# Editing an antibody against a cobalamin biosynthesis enzyme

The surface covered by this antibody combined a stretch of beta sheet, a neighbouring helical face and loops, with aromatic and aliphatic side chains lying among charged ones. It belonged to adenosylcobinamide kinase/adenosylcobinamide-phosphate guanylyltransferase from Bacillales.

Target sequence: MHIFFGGAHNGKREYVKRLLGEKEAEWIEAGGLEKLPHPRRGTVVLAGMESYLSKNHSVEEEAVSDVMRFVDAADRDSLVLIITDIGRGIVPVDAHERWLRDTCGRLNQRLFKKAGRITRIWYGLAEEIR

Starting antibody Fv: VH: QVQLVQSGAEVKKPGASVKVSCKASGYTFTNYDIHWVRQAPGQGLEWMGYIIPITGLTKYNEKFKGKATMTSDTSASTAYMELSSLRSDDTAVYYCARISEFKPTFAYWGQGTTVTVSS VL: DIVMTQSPSTLSASVGDRVTITCKASQSISKRLAWYQQKPGKAPKLLISDASKLQSGVPSRFSGSGSGTEFTLTISSLQPDDFATYFCQQYNNVLLTFGQGTKLEIK

Backbone model:
């Protein structure tokens, strides 16, 4: 599993598209979905998990289990995750947004532990950190 | 209000190790890198590397690989840097710094920890 | 490594003087440069980012300019509080590097 990680607007999707080139991949933009599909065999790119969790969950254990079911069903050697750091800045007043930041933080810790490779997209630069 | 509070000054003999702590407050610890910067007496600033608290992953300046070990404890909102096999030229002030919001610059610094290595 | 070279190493000046400190990069860093002020026994303070953008709370007598390989920090009218050491820092790659410093002393 390869994770691409960075802040919003850092060009993560563009970098992954350029890296994959013409390789066949299933691109899943989760932000508009009500449920994660069963991943296809081969290369799968999952992005927008933060928006997906915000829309579809309010209980951390259910949110984590939902994503981990997808990760466990995917071809682990070919799975790509694009993760947005949403935790920076002022702590939200809204309880659901605080929940989302905390839930994504704990989920991301689990995902980073499972990743064989992690690339940080940092101010227009790509840095492999694992 | 963002604060980084470091552990106190250390006096060590050559060959010893030292572990400097950096306790963060006023923000969500897991959301920002902690960088370490060294300043030898009368010298400039030297970037040593960083830790990403959310992942526990580190990046070192090659000069400090094998010398420095950076860790964090997210439950204590604390970053650590351990220096091994100390030599007299490891005598310096060691700063922790939090990365800025949108740039790899340092708006927030610890007060510094003086490490003195002498026989 | 991107080597940052500051000049002069030491600068003597009087209150009210206009002073300029130069930072030179070994390769183009675009505008990805910061300036710091450090007083004895204190941590560095971020003054300027992106070559010319003042940080909040920094007096307007400080200004920065430059792009590519040559950058300047200018203090338009020195105040007593400005006697310190100044460092530049590049962030055009992941190996962050600082200049060696310019000590600004009272004449």
């Amino acid at each position: 599993m390869h994770i691409f990680f960075g802040g919003a607007h850092n060009g993560k999707r563009e970098y992954v598209k350029r890296l994959l080139g013409e390789k066949e991949a299933e691109w899943i933009e989760a932000g508009g979905l009500e449920k994660l599909p069963h991943p296809r065999r081969g290369t799968v790119v999952l992005a927008g998990m933060e928006s997906y969790l915000s829309k579809n969950h309010s209980v951390e254990e259910e949110a984590v289990s939902d994503v981990m079911r997808f990760v466990d069903a995917a071809d682990r050697d070919s799975l790509v995750l694009i993760i947005t750091d949403i935790g920076r800045g002022i702590v939200p007043v809204d309880a659901h947004e605080r929940w989302l930041r905390d839930t994504c933080g704990r989920l991301n810790q689990r995902l980073f532990k499972k990743a064989g490779r992690i690339t940080r997209i940092w101010y227009g630069l790509a840095e492999e950190i694992r | 209000q963002v604060q980084l509070v470091q552990s106190g000054a250390e006096v060590k003999k050559p060959g010893a190790s030292v572990k400097v702590s950096c306790k963060a407050s006023g923000y969500t610890f897991t959301n920002y890198d902690i960088h370490w910067v060294r300043q030898a007496p009368g010298q400039g600033l030297e970037w040593m590397g960083y830790i990403i608290p959310i992942t526990g992953l580190t990046k070192y300046n090659e000069k400090f690989k094998g010398k420095a070990t950076m860790t964090s404890d997210t439950s204590a909102s604390t970053a650590y840097m351990e220096l091994s096999s100390l030599r007299s030229d490891d005598t310096a002030v060691y700063y922790c710094a939090r990365i800025s919001e949108f740039k790899p610059t340092f708006a927030y610094w610890g007060q510094g920890t003086t490490v003195t290595v002498s026989s | 490594d991107i080597v940052m070279t500051q000049s002069p190493s030491t600068l003597s000046a009087s209150v009210g003087d206009r002073v300029t400190i130069t930072c030179k990069a070994s390769q183009s860093i675009s505008k990805r440069l910061a300036w710091y002020q450090q007083k004895p026994g204190k941590a560095p303070k971020l003054l300027i980012s992106d070559a010319s953008k003042l940080q909040s709370g920094v007096p307007s007598r400080f200004s920065g300019s430059g792009s590519g390989t040559e950058f300047t920090l200018t203090i338009s009218s020195l105040q007593p509080d400005d006697f310190a050491t100044y460092f530049c820092q590049q962030y055009n790659n992941v190996l962050l590097t600082f200049g060696q410093g310019t000590k600004l002393e009272i004449k």

Every structure and change in binding described here is a computational estimate, plausible perhaps, but never measured. Residues are numbered sequentially along each chain; the antibody's are labelled heavy or light, and unlabelled ones belong to the target. Each design was built on, and compared with, the best so far, called the incumbent.

1. With heavy Y32I + heavy E101Y, predicted affinity fell. Heavy Tyr32 in CDR-H1 and heavy Glu101 in CDR-H3 had each rested against target Arg88 and hydrogen bonded to the Gly89 backbone. Isoleucine has no polar side chain to make such a bond, but the variant could not be placed reliably, so the cause stayed uncertain.

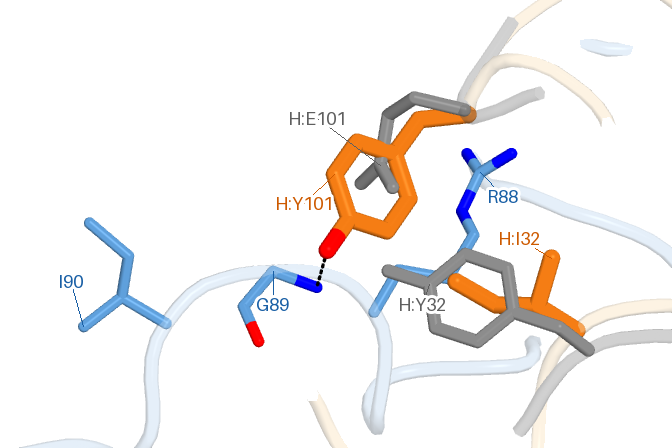
Heavy E101Y and Y32I beside target Arg88, Gly89 and Ile90, with old side chains in gray, new ones in orange and target residues in blue. Here and below, any dashes link polar atoms that lie close in one sampled model; only those that persist from model to model count as bonds in the text.

2. Heavy D33A + heavy P104L reduced predicted binding. Heavy Asp33 in CDR-H1 had formed a salt bridge with Arg120, while heavy Pro104 in CDR-H3 lay against Trp122 and Tyr123. Losing either the charge or the rigid ring could have hurt, though no trustworthy structure emerged to show how.

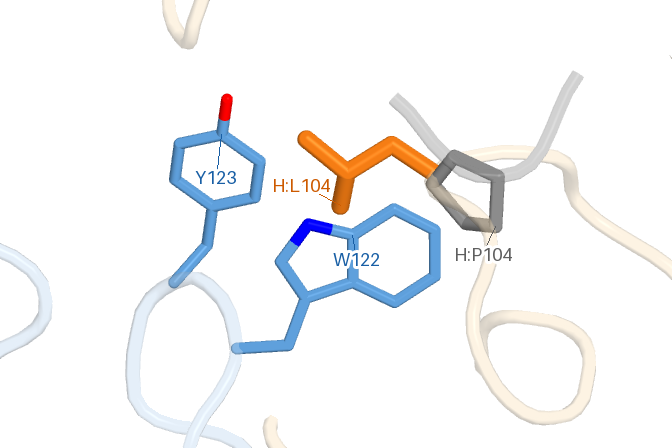
Heavy P104L with target Trp122 and Tyr123.

3. Heavy T55F + light N92G was expected to enhance affinity greatly, and became the incumbent. In CDR-H2, heavy Thr55 had contacted only Phe112; the phenylalanine also covered Asn108 and Gln109 on the helix. Light residue 92 in CDR-L3 merely grazed Leu125 before and after. Elsewhere, heavy Tyr50 and Lys59 gained contacts along the Glu127 to Ile129 strand, while heavy His35 and light Val94 left Trp122. The broad new ring seemed the likelier contributor, but the edits were not separated.

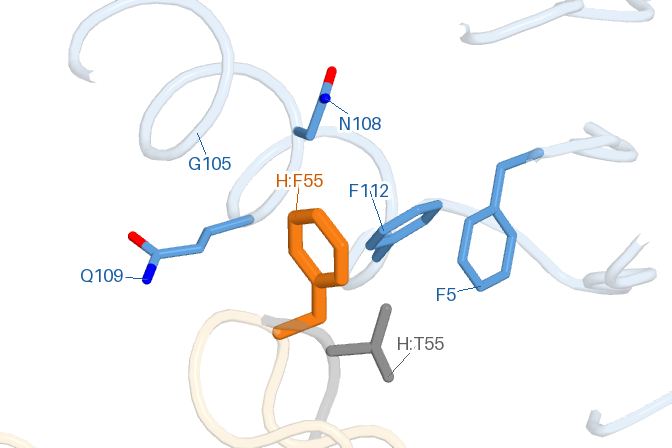
Heavy T55F among target Phe5, Gly105, Asn108, Gln109 and Phe112.

4. After heavy N31S, predicted affinity rose, and the edit was kept. In the incumbent, heavy Asn31 in CDR-H1 had leaned on Arg88 and bonded to it through its own backbone. Serine retained the packing but hydrogen bonded instead to the Gly87 backbone and Arg101. Its shorter side chain may have let the loops settle closer, since heavy Thr28 now met Val91, and heavy Tyr32 and Glu101 pressed against Gly89.

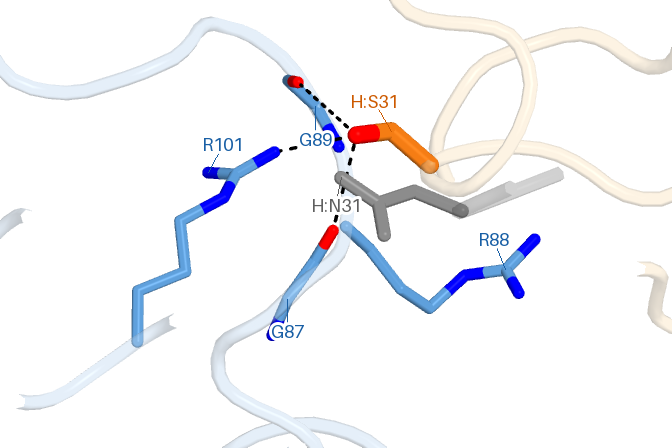
Heavy N31S with target Gly87, Arg88, Gly89 and Arg101.

5. Heavy T58H + light V94F was predicted to destabilize the complex. Heavy residue 58 in CDR-H2 hardly reached Ile129 in either form. Light Val94 in CDR-L3 had sat against Leu125 and Glu127, and phenylalanine extended that patch to Trp122, Tyr123 and Ala126. The wider contact did not explain the loss, and neither edit was retained.

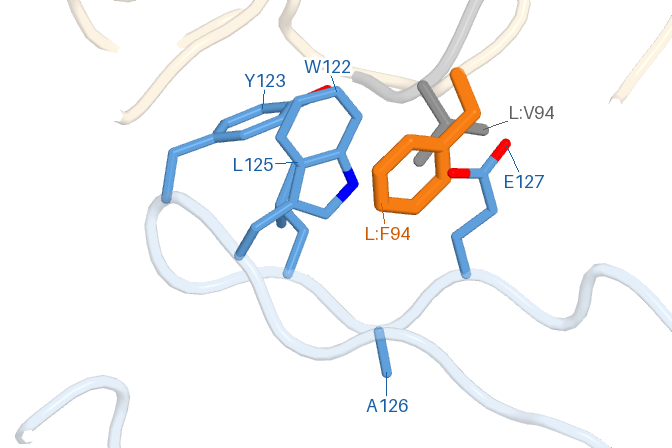
Light V94F beside target Trp122, Tyr123, Leu125, Ala126 and Glu127.

6. For heavy D33A + heavy I54H, predicted affinity fell sharply. Heavy Asp33 by now formed salt bridges with Arg88 and Arg120, and heavy Ile54 in CDR-H2 lay over Gly105, its backbone bonded to Gln109. The variant had no dependable binding geometry. Design 2 had shared both that problem and heavy D33A, suggesting that the arginines needed a negative partner, although that edit was never tried alone.

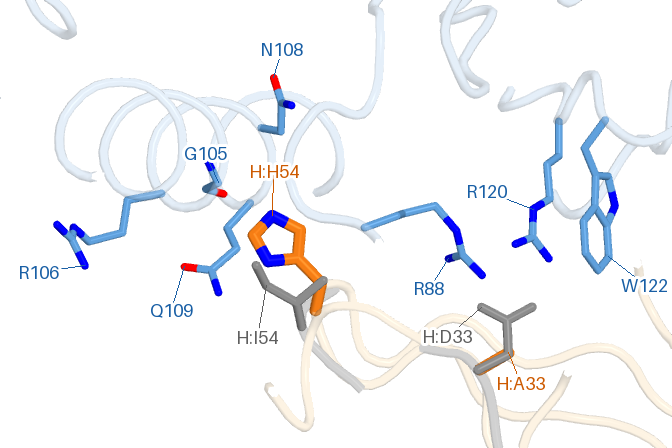
Heavy I54H and D33A laid onto the earlier design's pose, with target Arg88, Gly105, Arg106, Asn108, Gln109, Arg120 and Trp122.

7. Heavy E101T + heavy F102P improved predicted binding, and both CDR-H3 edits were carried forward. Heavy Glu101 had touched Gly89, whereas threonine made no lasting contact. Heavy Phe102 had skimmed Tyr123, and proline only skimmed Trp122 and Tyr123. Heavy Ile52 also left Arg120, and heavy Ile99 left Trp122. Contacts did not account for the gain; proline may have stiffened the loop in a useful shape.

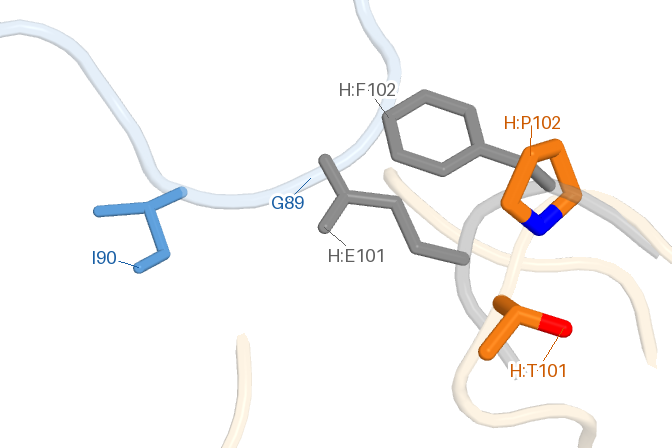
Heavy E101T and F102P near target Gly89 and Ile90.

8. Light Y91T + light N93Y, both in CDR-L3, was expected to reduce affinity. Light Tyr91 had packed against Tyr123, which the smaller threonine no longer held. Light Asn93 had made a backbone hydrogen bond to the same residue, and its replacement lay against Leu125 instead, while light Val94 lost its own contact there. Loosening the hold on Tyr123 was a plausible cost.

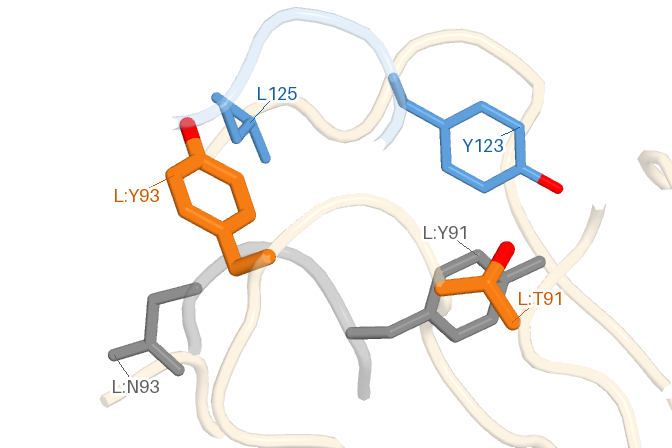
Light N93Y and Y91T with target Tyr123 and Leu125.

9. With heavy Y50M, predicted binding was greatly reduced. Heavy Tyr50 in CDR-H2 had nestled against Arg120, Trp122 and Glu127, hydrogen bonding to the arginine and the glutamate. Methionine only brushed Arg120 and Ile129, and light Asn93 lost its bond to Tyr123. This partly aromatic, partly charged patch of sheet apparently suited a ring tipped with a hydroxyl, and methionine offered neither feature.

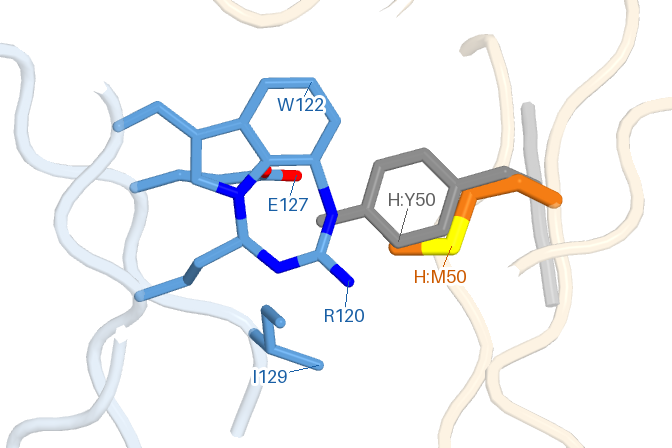
Heavy Y50M with target Arg120, Trp122, Glu127 and Ile129.

10. Light G92F made predicted affinity fall. Like the glycine, the phenylalanine scarcely met Leu125, so its bulk bought little. Although heavy Lys103 and light Arg32 gained packing against Tyr123, light Asn93 lost its backbone bond to it. Glycine may have allowed a CDR-L3 shape that supported this bond.

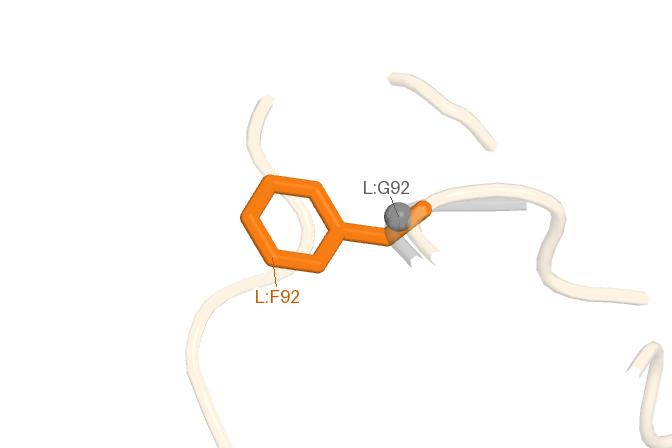
Light G92F, with no target residue close enough to be drawn.

11. The pairing heavy P104L + light R32Q was predicted to destabilize the complex. Heavy Pro104 had contacted Trp122 and Tyr123, but leucine kept only Trp122. In CDR-L1, light Arg32 had faint contact with Tyr123, Gly124 and Leu125, and glutamine had nothing persistent. The light Asn93 bond disappeared too, again pointing to weaker engagement of Tyr123 without singling out either edit.

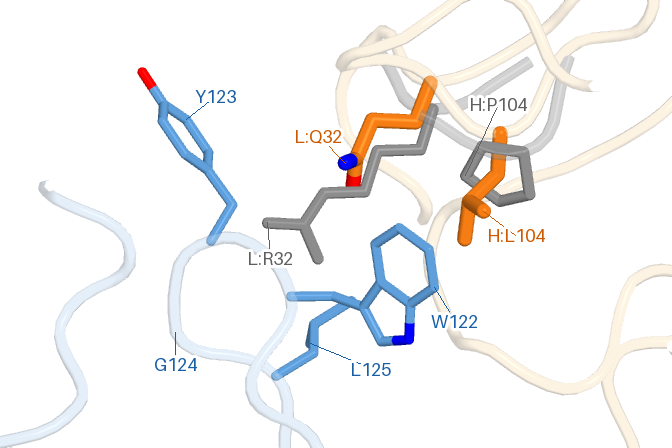
Heavy P104L and light R32Q beside target Trp122, Tyr123, Gly124 and Leu125.

12. Under heavy F55L + heavy L57Q, predicted affinity fell steeply. Heavy Leu55 gave up Asn108 and Gln109 and lay against Phe5, Phe112, Ile118 and Ile129, the hydrophobic patch that its CDR-H2 neighbour heavy Leu57 had occupied. The polar glutamine retained only Ile129, and heavy Ser31 lost its bond to Arg101. The patch thus stayed covered, seemingly at the expense of the helix.

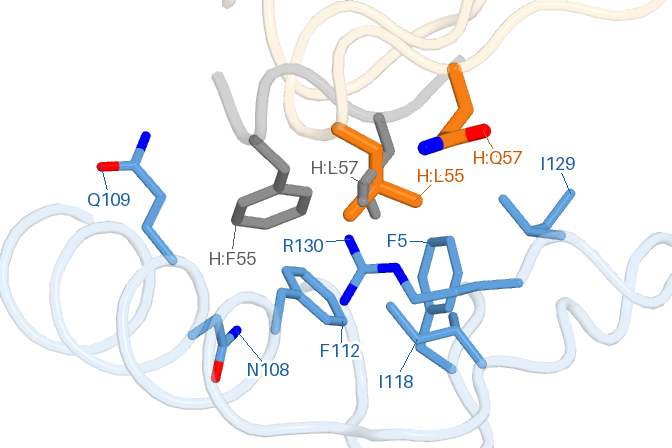
Heavy F55L and L57Q among target Phe5, Asn108, Gln109, Phe112, Ile118, Ile129 and Arg130.

13. Heavy S31N, a return to the starting residue, reduced predicted binding. Asparagine kept the Arg88 packing and the Arg101 hydrogen bond, but exchanged the bond to Gly87 for bonds to Arg88 and Gly89. Heavy Thr28 came off Val91 and heavy Tyr32 off Gly89, undoing gains from design 4. Serine's advantage therefore probably lay in the fit of the surrounding loop more than in reaching Arg101.

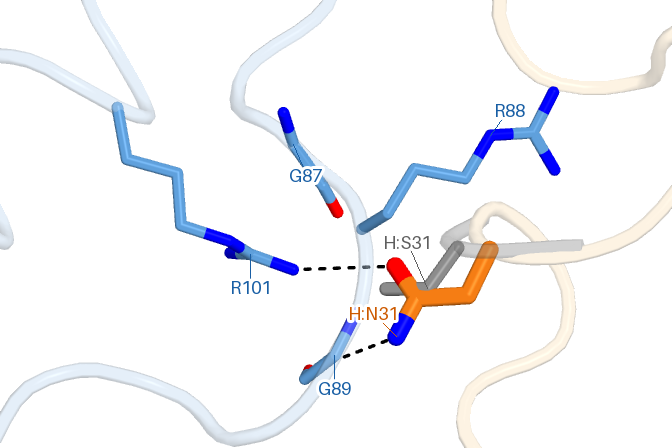
Heavy S31N with target Gly87, Arg88, Gly89 and Arg101.

14. Heavy T28Y + heavy Y50D was expected to reduce affinity severely. Heavy residue 28 in CDR-H1 touched Val91 either way. Heavy Asp50 formed a salt bridge with Arg120, but lacked the tyrosine's packing and placed a negative charge near Glu127. Given design 9, the missing tyrosine was the likelier cause, perhaps compounded by repulsion.

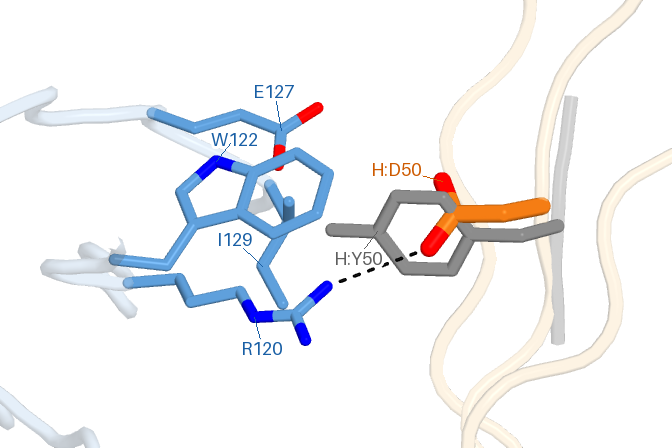
Heavy Y50D with target Arg120, Trp122, Glu127 and Ile129.

15. Heavy F55I was predicted to destabilize the complex strongly. Isoleucine contacted Phe5 and Phe112 but missed Asn108 and Gln109, and heavy Leu57 lost Phe5. Hydrophobicity alone appeared insufficient here: threonine, leucine and isoleucine all reached Phe112, yet only phenylalanine spread further along the helix.

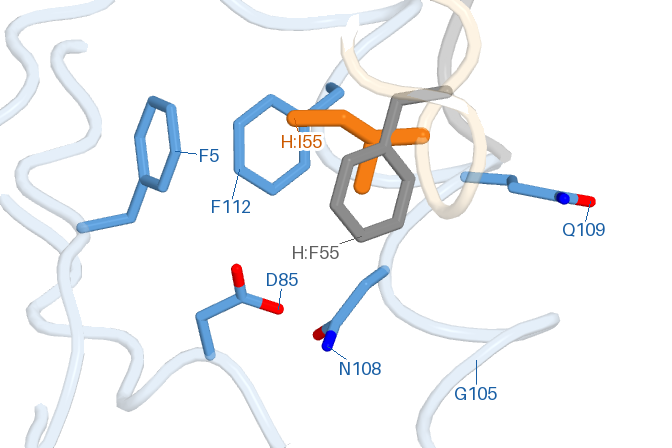
Heavy F55I among target Phe5, Asp85, Gly105, Asn108, Gln109 and Phe112.

Design 7 was the best overall, with predicted binding greatly improved over the start and a confidently modelled interface. It carried heavy N31S + T55F + E101T + F102P, along with light N92G.

Final sequence: VH: QVQLVQSGAEVKKPGASVKVSCKASGYTFTSYDIHWVRQAPGQGLEWMGYIIPIFGLTKYNEKFKGKATMTSDTSASTAYMELSSLRSDDTAVYYCARISTPKPTFAYWGQGTTVTVSS VL: DIVMTQSPSTLSASVGDRVTITCKASQSISKRLAWYQQKPGKAPKLLISDASKLQSGVPSRFSGSGSGTEFTLTISSLQPDDFATYFCQQYGNVLLTFGQGTKLEIK

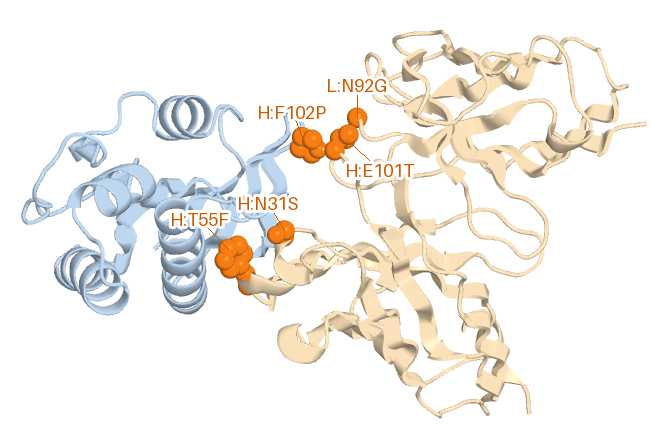
The whole final complex, with the target in pale blue, the antibody in pale orange and side chains that differ from the start as orange spheres.

Against this target, the predictions most clearly favored aromatic residues in CDR-H2: heavy Tyr50 to pack and hydrogen bond in the patch formed by Arg120, Trp122 and Glu127, and heavy Phe55 to span Asn108, Gln109 and Phe112. They also preferred a small, polar heavy Ser31 beside the Gly87 loop, and glycine over phenylalanine at light position 92.

Paired edits gave less direct support for an acidic heavy Asp33 between Arg88 and Arg120, a hydrophobic heavy Leu57 over the Phe5 patch, and threonine and proline at heavy positions 101 and 102. They likewise favored surrounding Tyr123 with the rings of heavy Pro104 and light Tyr91 and the backbone of light Asn93.

The predictions argued against trading the CDR-H2 rings for nonaromatic side chains, putting an acid beside Glu127, leaving the arginines without a counter-charge, and adding bulk to CDR-L3, even where it touched more of the target.